Antibody recognition of the growth inhibitor PemK

The target was the growth inhibitor PemK from Sphingomonadaceae: MPPPEPGDVINYIYLFAHEAAAGRDEGVKERPVLVIASDAMGVAVVPITTKGEARSSRSDRIPDPVARAMGLPRAGESHVVVNDVNDFDWRGHDVIDLKTGSFLYGRCPPTYFQKIVRAVQASAALITDRR

The starting antibody Fv, numbered sequentially along each chain, was: VH: QVQLVQSGAEVKKPGSSVKVSCKASGYTRWYYDIHWVRQAPGQGLEWIGYIMPGFGLIEYNQNFKDKATITADESTNTAYMELSSLRSEDTAFYFCARSPRGAFYWGQGTTVTVSS VL: DIQLTQSPSSLSASVGDRVTMSCKSSQSLYDDILNENVLAWYQQKPGKAPKLLIYWASNLESGVPSRFSGSGSGTDFTLTISSLQPEDIATYYCHQGSDGYTFGGGTKLEIK

A model of the two together, with the target as the first chain:
Amino acid sequence: MPPPEPGDVINYIYLFAHEAAAGRDEGVKERPVLVIASDAMGVAVVPITTKGEARSSRSDRIPDPVARAMGLPRAGESHVVVNDVNDFDWRGHDVIDLKTGSFLYGRCPPTYFQKIVRAVQASAALITDRR
Amino acid sequence: QVQLVQSGAEVKKPGSSVKVSCKASGYTRWYYDIHWVRQAPGQGLEWIGYIMPGFGLIEYNQNFKDKATITADESTNTAYMELSSLRSEDTAFYFCARSPRGAFYWGQGTTVTVSS
Amino acid sequence: DIQLTQSPSSLSASVGDRVTMSCKSSQSLYDDILNENVLAWYQQKPGKAPKLLIYWASNLESGVPSRFSGSGSGTDFTLTISSLQPEDIATYYCHQGSDGYTFGGGTKLEIK
């Protein structure tokens, strides 16, 4: 099973840095996440959340046409968090299939993907190692 | 902290090429971003381009797209900038930098001198 | 493309003086994702790489003396040295990372 490509949106049990700092070693629930990097040494993702969850984080509201292209179920309510990253080895147990039988929600349009990646880099994001 | 160490000074003839290296140490590979900046003698700073290998991104200043080629070797955490068809006006200091928080942390610089 | 205009182009002052210099941007440098103005200040001495002083317009980089400060927002930014020291002789550059990457033309600072 090939790893995802940068720009893919996948279903993943995400662990926020503040949760890890509080002693958690597993995420609370599955959610859409944006793959920002992928190679033979691992996959890096950022979480897609609702406005309430993103209130104290650095995030961007995903424009509705972009959210639809990404396959998000709640266009208009989705935010991508840029200052929190999970890093994991592909085929990890936190990648969860959707009812369709695939873990893939969709793909981020290239222009928006570039905007988000630049923001992640500029945010000095906290990285949680999920290995 | 991430440290950037550049290759040594180069003296080249017009028409040749040069490849400058920038080795990064002390960071996780997922945030490996390397920018290149030129400074001609007595002049200001010009951004050339960047590479973010883990993210699959490369971008060039339009003025340099036919002059510079930026690459990286992720296994050694080293970025490269190759300057082609060198002319005397390519004589400059060349810096690499990484840009957390949108601000540059600089390598020590590499002098490239083009003379016959 | 965002253009940055620094003034004055050169400046001469005495040890102990308060020194200010300006960077003006053709467009706002406020980043809605970061909630920051993405403007940095660098000090560069001859033959050396630039050294980061200020990031996000007003945040002092670790290890930089507290006499340096940055202020401003949107399009107008200022670097201040509260009490000039002999080692502060340098050229100072502003730099934006909001849209592309652009440097100002620099302000040369000399000691009388």
């Amino acid at each position: 099973m090939p790893p995802p490509e940068p720009g893919d949106v996948i279903n993943y049990i995400y662990l926020f840095a503040h949760e890890a700092a509080a002693g958690r070693d597993e995420g609370v629930k599955e959610r859409p996440v944006l793959v920002i990097a992928s190679d033979a040494m691992g996959v890096a993702v950022v979480p897609i959340t609702t406005k309430g969850e993103a209130r104290s984080s650095r995030s961007d509201r995903i424009p509705d046409p972009v959210a639809r292209a990404m396959g998000l179920p709640r266009a208009g309510e989705s935010h991508v968090v840029v200052n929190d990253v999970n890093d994991f080895d592909w085929r990890g147990h936190d990648v969860i299939d959707l009812k369709t039988g695939s873990f893939l929600y969709g793909r981020c349009p290239p222009t928006y993907f570039q905007k988000i990646v630049r923001a992640v880099q500029a945010s000095a994001a906290l990285i949680t190692d999920r290995r | 902290q991430v440290q950037l160490v550049q290759s040594g000074a180069e003296v080249k003839k017009p028409g040749s090429s040069v490849k400058v290296s920038c080795k990064a140490s002390g960071y996780t590979r997922w945030y490996y971003d390397i920018h290149w900046v030129r400074q001609a003698p007595g002049q200001g700073l010009e951004w050339i381009g960047y590479i973010m290998p883990g993210f699959g991104l490369i971008e060039y200043n339009q003025n340099f797209k036919d002059k510079a080629t930026i690459t990286a070797d992720e296994s050694t955490n080293t970025a490269y900038m190759e300057l082609s068809s060198l002319r005397s006006e390519d004589t400059a200091f060349y810096f690499c930098a990484r840009s957390p928080r949108g601000a540059f942390y600089w390598g020590q610089g590499t002098t490239v001198t083009v003379s016959s | 493309d965002i253009q940055l205009t620094q003034s004055p182009s050169s400046l001469s002052a005495s040890v102990g003086d308060r020194v200010t210099m300006s960077c003006k941007s053709s467009q706002s440098l406020y980043d809605d994702i970061l909630n920051e103005n993405v403007l940095a200040w660098y000090q560069q001495k001859p033959g050396k790489a630039p050294k980061l002083l200020i990031y996000w317009a007003s945040n002092l980089e670790s290890g930089v003396p507290s006499r340096f400060s940055g202020s401003g927002s949107g399009t107008d930014f200022t670097l201040t040295i509260s009490s000039l020291q002999p080692e502060d002789i340098a050229t100072y550059y502003c730099h934006q990372g909001s849209d592309g990457y652009t440097f100002g033309g620099g302000t040369k600072l000399e000691i009388k």

All structures and binding effects described here were inferred by computation, and none was observed in an experiment.

The first step was heavy Y31M, in CDR-H1, where the tyrosine lay against target I127. Predicted binding was essentially unchanged. Methionine kept that contact and made a backbone hydrogen bond to target Q121, suggesting that a long, flexible nonpolar chain could stand in for the ring. The starting design remained the incumbent.

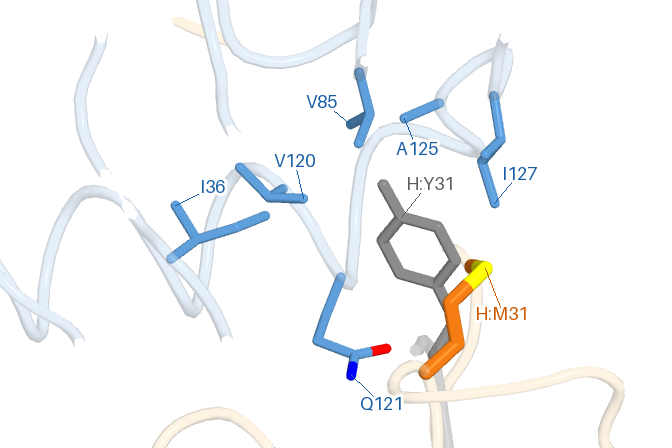
Heavy Y31M near target Q121 and I127, with the old side chain gray, the new one orange and target residues blue. Only one of the repeated predictions is pictured each time, with dashes for its possible hydrogen bonds; the text goes by what most predictions agree on, which may be fewer bonds.

The second step combined heavy R101Y/light L34I. The arginine, in CDR-H3, touched target A124 and shared a backbone hydrogen bond with A122; the leucine, in CDR-L1, met target R58, A122 and S123. The pair was predicted to strengthen binding and became the incumbent. Tyrosine kept A124 and bonded through its backbone to Q121 instead. Isoleucine retained the leucine's partners, adding A119 and a backbone hydrogen bond to R58, while light W56 gained a hydrogen bond to the A122 backbone. A closer fit around the alanine-rich end of the target helix was the likely reason, though neither mutation was tested alone.

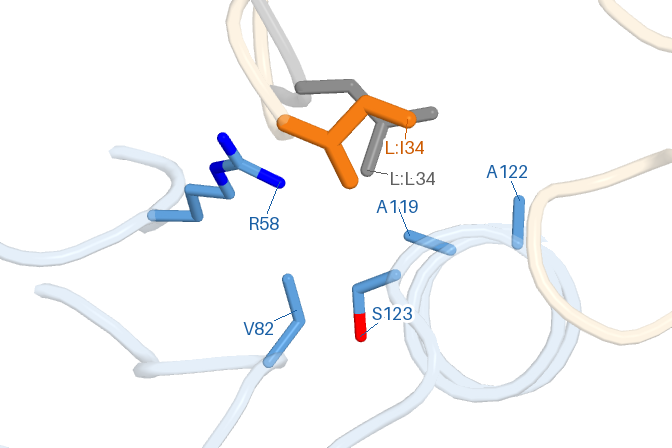
Light L34I beside target R58, A119, A122 and S123.

Next came light E36I, at a CDR-L1 glutamate that formed a salt bridge with target R58. This design ranked far lower and was discarded. Isoleucine found no lasting partner, and across the interface heavy E59 lost its hydrogen bond to target Q114. A hydrocarbon side chain cannot balance an arginine's charge, and the salt bridge had probably helped anchor the light chain.

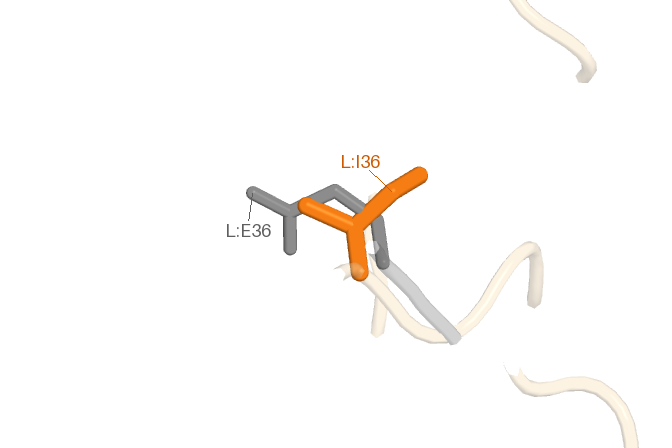
Light E36I, with the old binder overlaid on the new pose and no target residue near enough to draw.

The fourth step was heavy F55L/P100T. The CDR-H2 phenylalanine spanned target I36 and A37 on a strand and V117 and Q121 on the helix, whereas the CDR-H3 proline only grazed Q121. Predicted binding weakened, so the incumbent stood. Leucine kept V117 but exchanged the other partners for target P6 and F113, and heavy L57 lost its contact with V117. Threonine remained marginal. The smaller leucine may have bridged strand and helix less well, although losing the proline's rigidity could also have mattered.

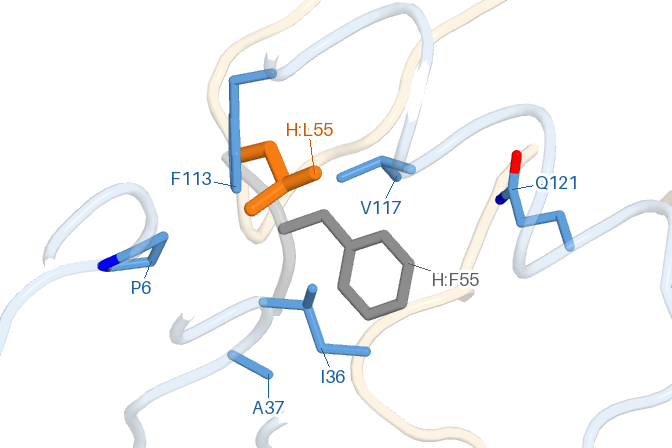
Heavy F55L among target P6, I36, A37, F113, V117 and Q121.

In heavy W30F/light D32S, the CDR-H1 tryptophan rested on target A44 and D87, and the CDR-L1 aspartate brushed target S59. The variant ranked about level with the incumbent and was not kept. Phenylalanine preserved both contacts and also reached target A37 and V43, while serine stayed peripheral. A smaller aromatic ring apparently sufficed to cover these strands.

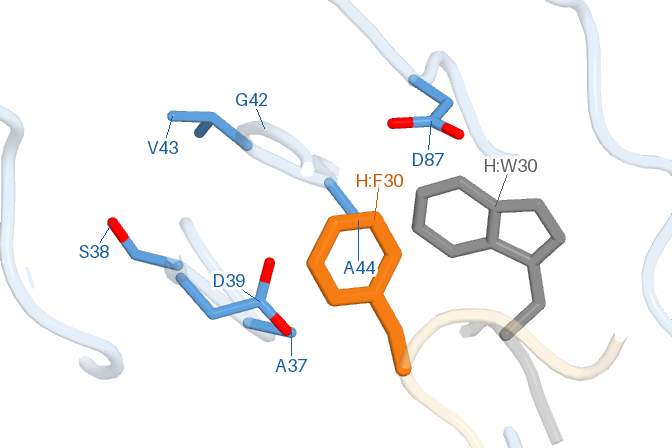
Heavy W30F against target A37, V43, A44 and D87.

The sixth step paired heavy D33L/L57K. The aspartate, in CDR-H1, adjoined target Q121, and the leucine, in CDR-H2, lay along target Q114 and V117. Together the mutations were predicted to weaken binding sharply, and both were dropped. L33 still met Q121, but K57 retained only a glancing contact with Q114, and heavy F55 came away from I36, A37 and V117. A charge beside this nonpolar patch plausibly disrupted it, though removing the polar partner of Q121 may have shared the blame.

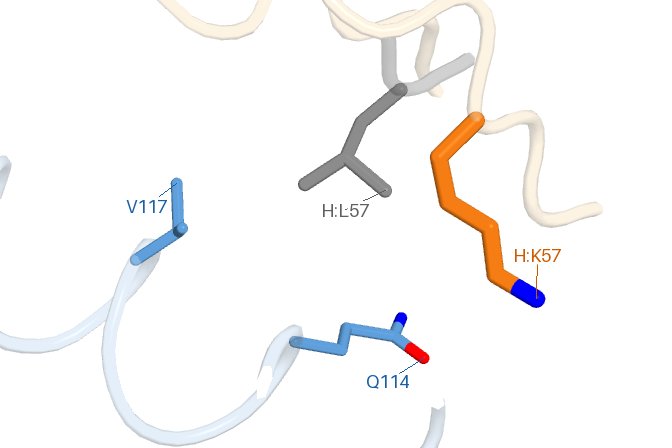
Heavy L57K near target Q114 and V117.

Heavy Y31E/Y101K then replaced two tyrosines, the first touching target Q121 and I127, the second touching A124 and bonded backbone to backbone with Q121. The design ranked lower, and the tyrosines stayed. Glutamate made no sustained contact; lysine kept A124 but lost the hydrogen bond. Charged side chains seemed a poor match for this largely nonpolar stretch, although their separate costs were unknown.

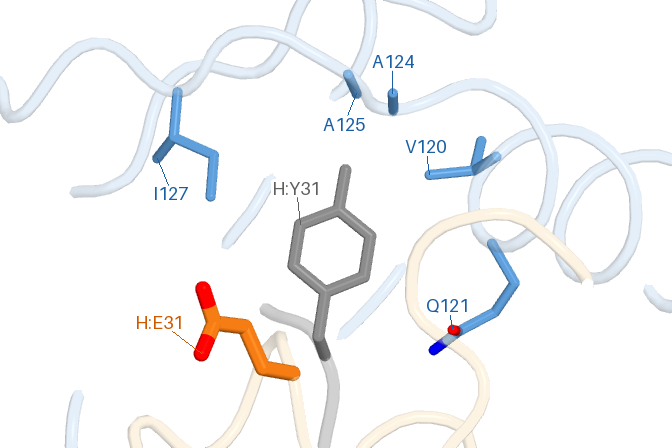
Heavy Y31E near target Q121, A124 and I127.

The eighth step, heavy G102S, altered a CDR-H3 glycine just within reach of target Q121 and A122. It left predicted binding about the same and was not adopted. Serine only skimmed A122, so there appeared to be room for a small side chain but little for it to do.

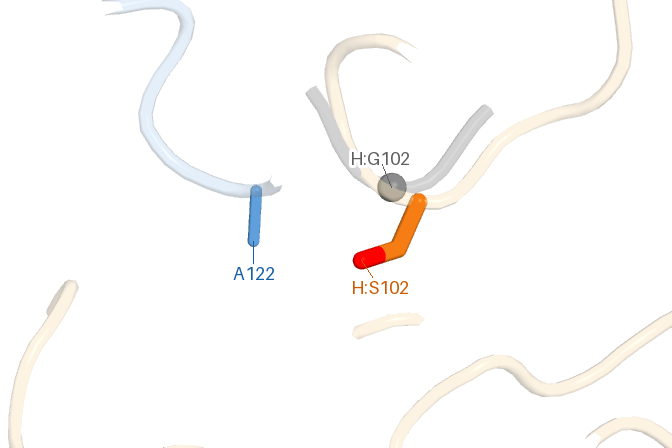
Heavy G102S beside target A122.

Heavy G54K/G56R changed two glycines in CDR-H2. G54 hovered near target P6 and the strand from I36 to D39, and G56 had no regular partner. This combination ranked higher and took over as the incumbent. K54 formed a salt bridge with D39 and a backbone hydrogen bond with S38, while R56 settled against P6. An unfavorable approach between heavy framework E74 and target D39 also disappeared. Giving that aspartate a positive partner probably helped, but the arginine's share could not be separated.

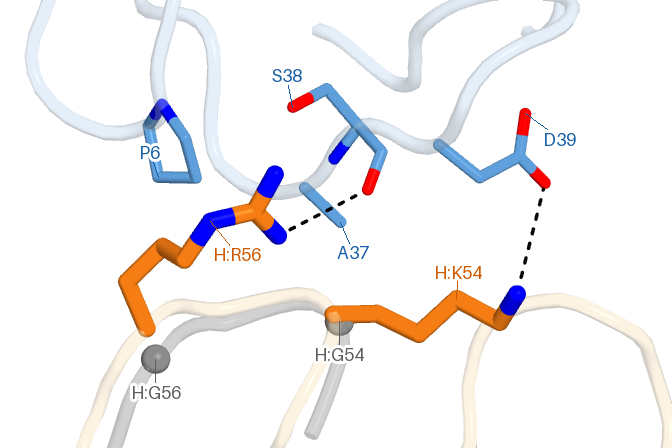
Heavy G54K/G56R beside target P6, A37, S38 and D39.

The tenth step was light D32S/I34L. The aspartate lay at the fringe of target S59; the isoleucine contacted target R58, A119, A122 and S123, with a backbone hydrogen bond to R58. The ranking hardly moved, and the incumbent was retained. Serine was again peripheral. Leucine kept the hydrogen bond, A122 and S123 but gave up packing against R58 and A119. Either branched side chain thus seemed acceptable, hinting that heavy Y101 had supplied more of the gain in the second step.

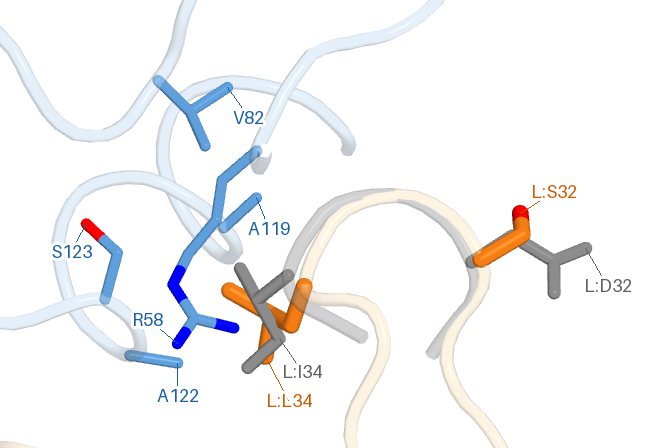
Light I34L, from the D32S/I34L pair, near target R58, A119, A122 and S123.

Heavy Y31L/R56N followed. In the incumbent, the tyrosine touched target I127 and hydrogen-bonded to the A125 backbone, and the arginine leaned on target P6. The mutations were predicted to weaken binding and were set aside. Neither replacement held a stable contact, and heavy W30 lost touch with target S38, D39 and V43. Both new side chains were shorter and may simply have lacked the reach.

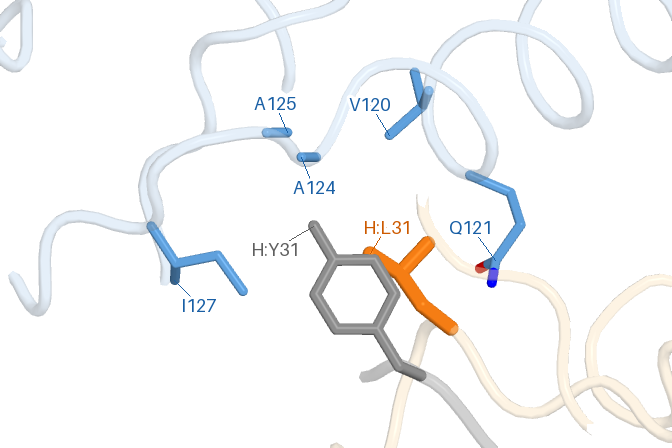
Heavy Y31L near target Q121, A125 and I127.

The twelfth step, heavy M52G, removed a CDR-H2 side chain that lay against target Q121. Binding was predicted to strengthen, and the variant became the incumbent. Glycine made no lasting contact itself, but heavy F55 now met Q121, heavy R29 gained a salt bridge with target D89, and light W56 reached target A124. Heavy Y50 lost a hydrogen bond to target Q114. Less bulk, or a freer backbone, presumably let the surrounding loops seat better.

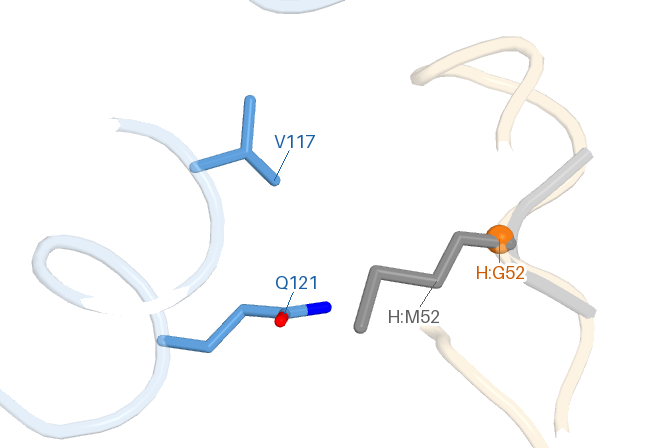
Heavy M52G near target V117 and Q121.

In heavy Y31L/P100N, the tyrosine was in contact with target I127 and the proline lightly touched target Q121. The pair ranked far below the incumbent and was rejected. Leucine kept I127 this time, and asparagine skirted target A122 to A124, but the antibody shifted on the target. Heavy D33 and Y50 gained polar links to target R118, while heavy R29 lost its salt bridge to D89, K54 its hydrogen bond to S38, and F55 its contact with A37. The loss probably reflected this displacement more than any local contact.

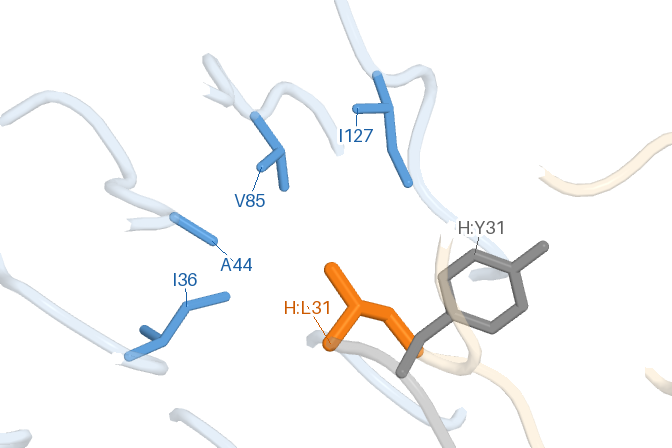
Heavy Y31L among target I36, A44, V85 and I127.

The fourteenth step was heavy I58L/P100N, involving a CDR-H2 isoleucine with no persistent target contact and the same proline at the edge of Q121. Predicted binding weakened, and neither mutation was kept. The new residues were as uninvolved as the old, yet heavy R29 lost its bridge to target D89 and light W56 left target R58. Local contacts did not explain this. Every design lacking P100 had ranked lower, which suggested a role in shaping CDR-H3, although it was never mutated alone.

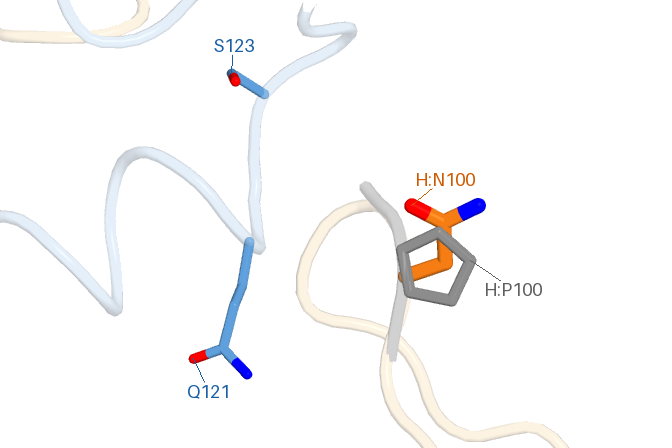
Heavy P100N near target Q121 and S123.

Heavy W30Y/light W56N exchanged a tryptophan in each chain. Heavy W30 covered target A37, A44 and D87; light W56, in CDR-L2, lay against target R58, S123 and A124 and hydrogen-bonded to the A122 backbone. The variant ranked much lower and was not carried forward. Its placement on the target was too uncertain for contacts to be read. Because heavy position 30 had tolerated phenylalanine, losing the broad light-chain ring was the likelier cause, though the tyrosine hydroxyl could not be excluded.

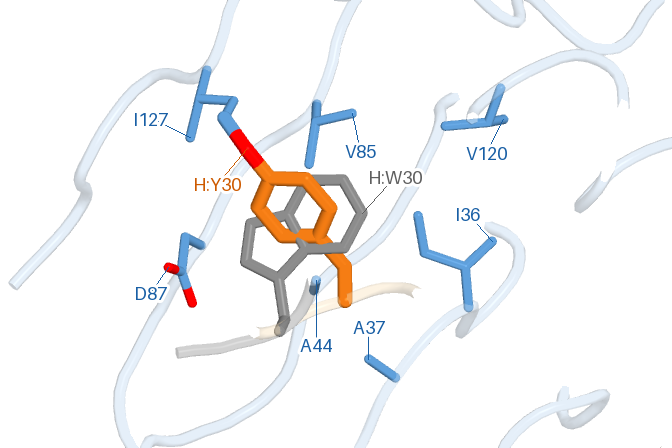
Heavy W30Y near target A37, A44 and D87.

Heavy T28E/Y32K placed charges at two CDR-H1 positions that had no consistent target contact. The pair was predicted to weaken binding greatly, leaving the incumbent in place. Glutamate stayed out of contact and lysine merely brushed target M41, but heavy W30 lost A37, K54 lost its hydrogen bond to S38, and F55 lost I36. Like charges also drew close, heavy E74 to target D39 and light D32 to target D60. The original residues may have supported the loop conformation that positioned their neighbors.

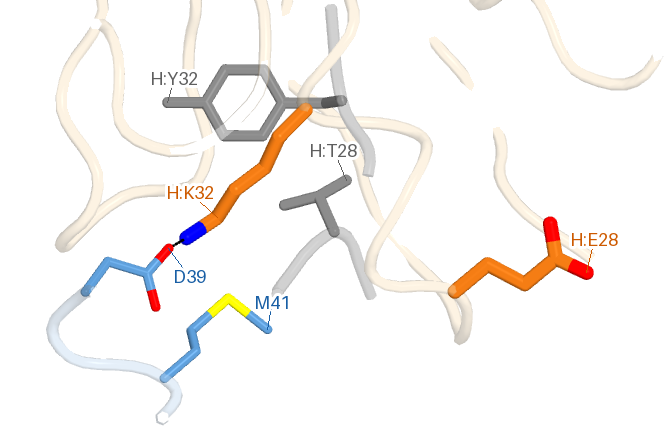
Heavy T28E/Y32K near target D39 and M41.

The best design overall was that of the twelfth step, carrying heavy M52G/G54K/G56R/R101Y and light L34I. It ranked far higher than the start, and its interface was predicted with confidence. Its sequence was: VH: QVQLVQSGAEVKKPGSSVKVSCKASGYTRWYYDIHWVRQAPGQGLEWIGYIGPKFRLIEYNQNFKDKATITADESTNTAYMELSSLRSEDTAFYFCARSPYGAFYWGQGTTVTVSS VL: DIQLTQSPSSLSASVGDRVTMSCKSSQSLYDDIINENVLAWYQQKPGKAPKLLIYWASNLESGVPSRFSGSGSGTDFTLTISSLQPEDIATYYCHQGSDGYTFGGGTKLEIK

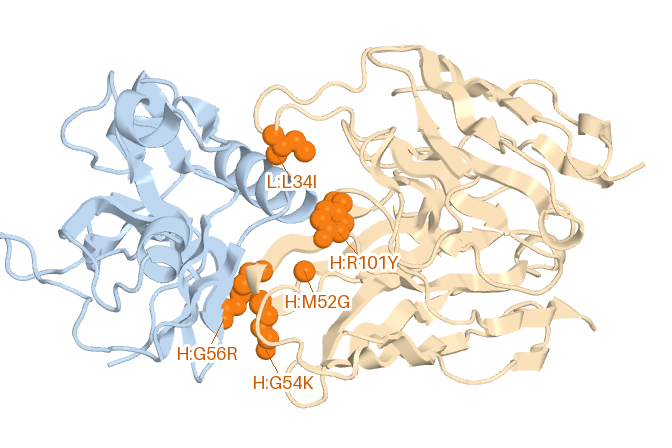
The final complex, with the target pale blue, the binder pale orange and side chains differing from the start as orange spheres.

The predictions favored nonpolar cover for the target's strands and helix: an aromatic ring at heavy 30 over A37 and A44, tyrosine or methionine at heavy 31 against I127, and phenylalanine at heavy 55 with leucine at heavy 57 around I36 and V117. Toward the helix end, from A119 to A124, they favored tyrosine at heavy 101, branched aliphatic residues at light 33 and 34, and tryptophan at light 56. Around these lay complementary charges: light E36 for target R58, heavy E59 for R118, heavy K54 for D39, and heavy R29 for D87 and D89. Heavy R56 reached target P6, and heavy 52 did better without a side chain.

The clearest change to avoid was removing the acidic partner of R58. With less certainty, since these mutations came in pairs, the predictions also disfavored charges against the nonpolar patches, smaller residues at heavy 55 and light 56, and replacing heavy P100, T28 or Y32, which scarcely met the target but may have held the contacting loops in shape.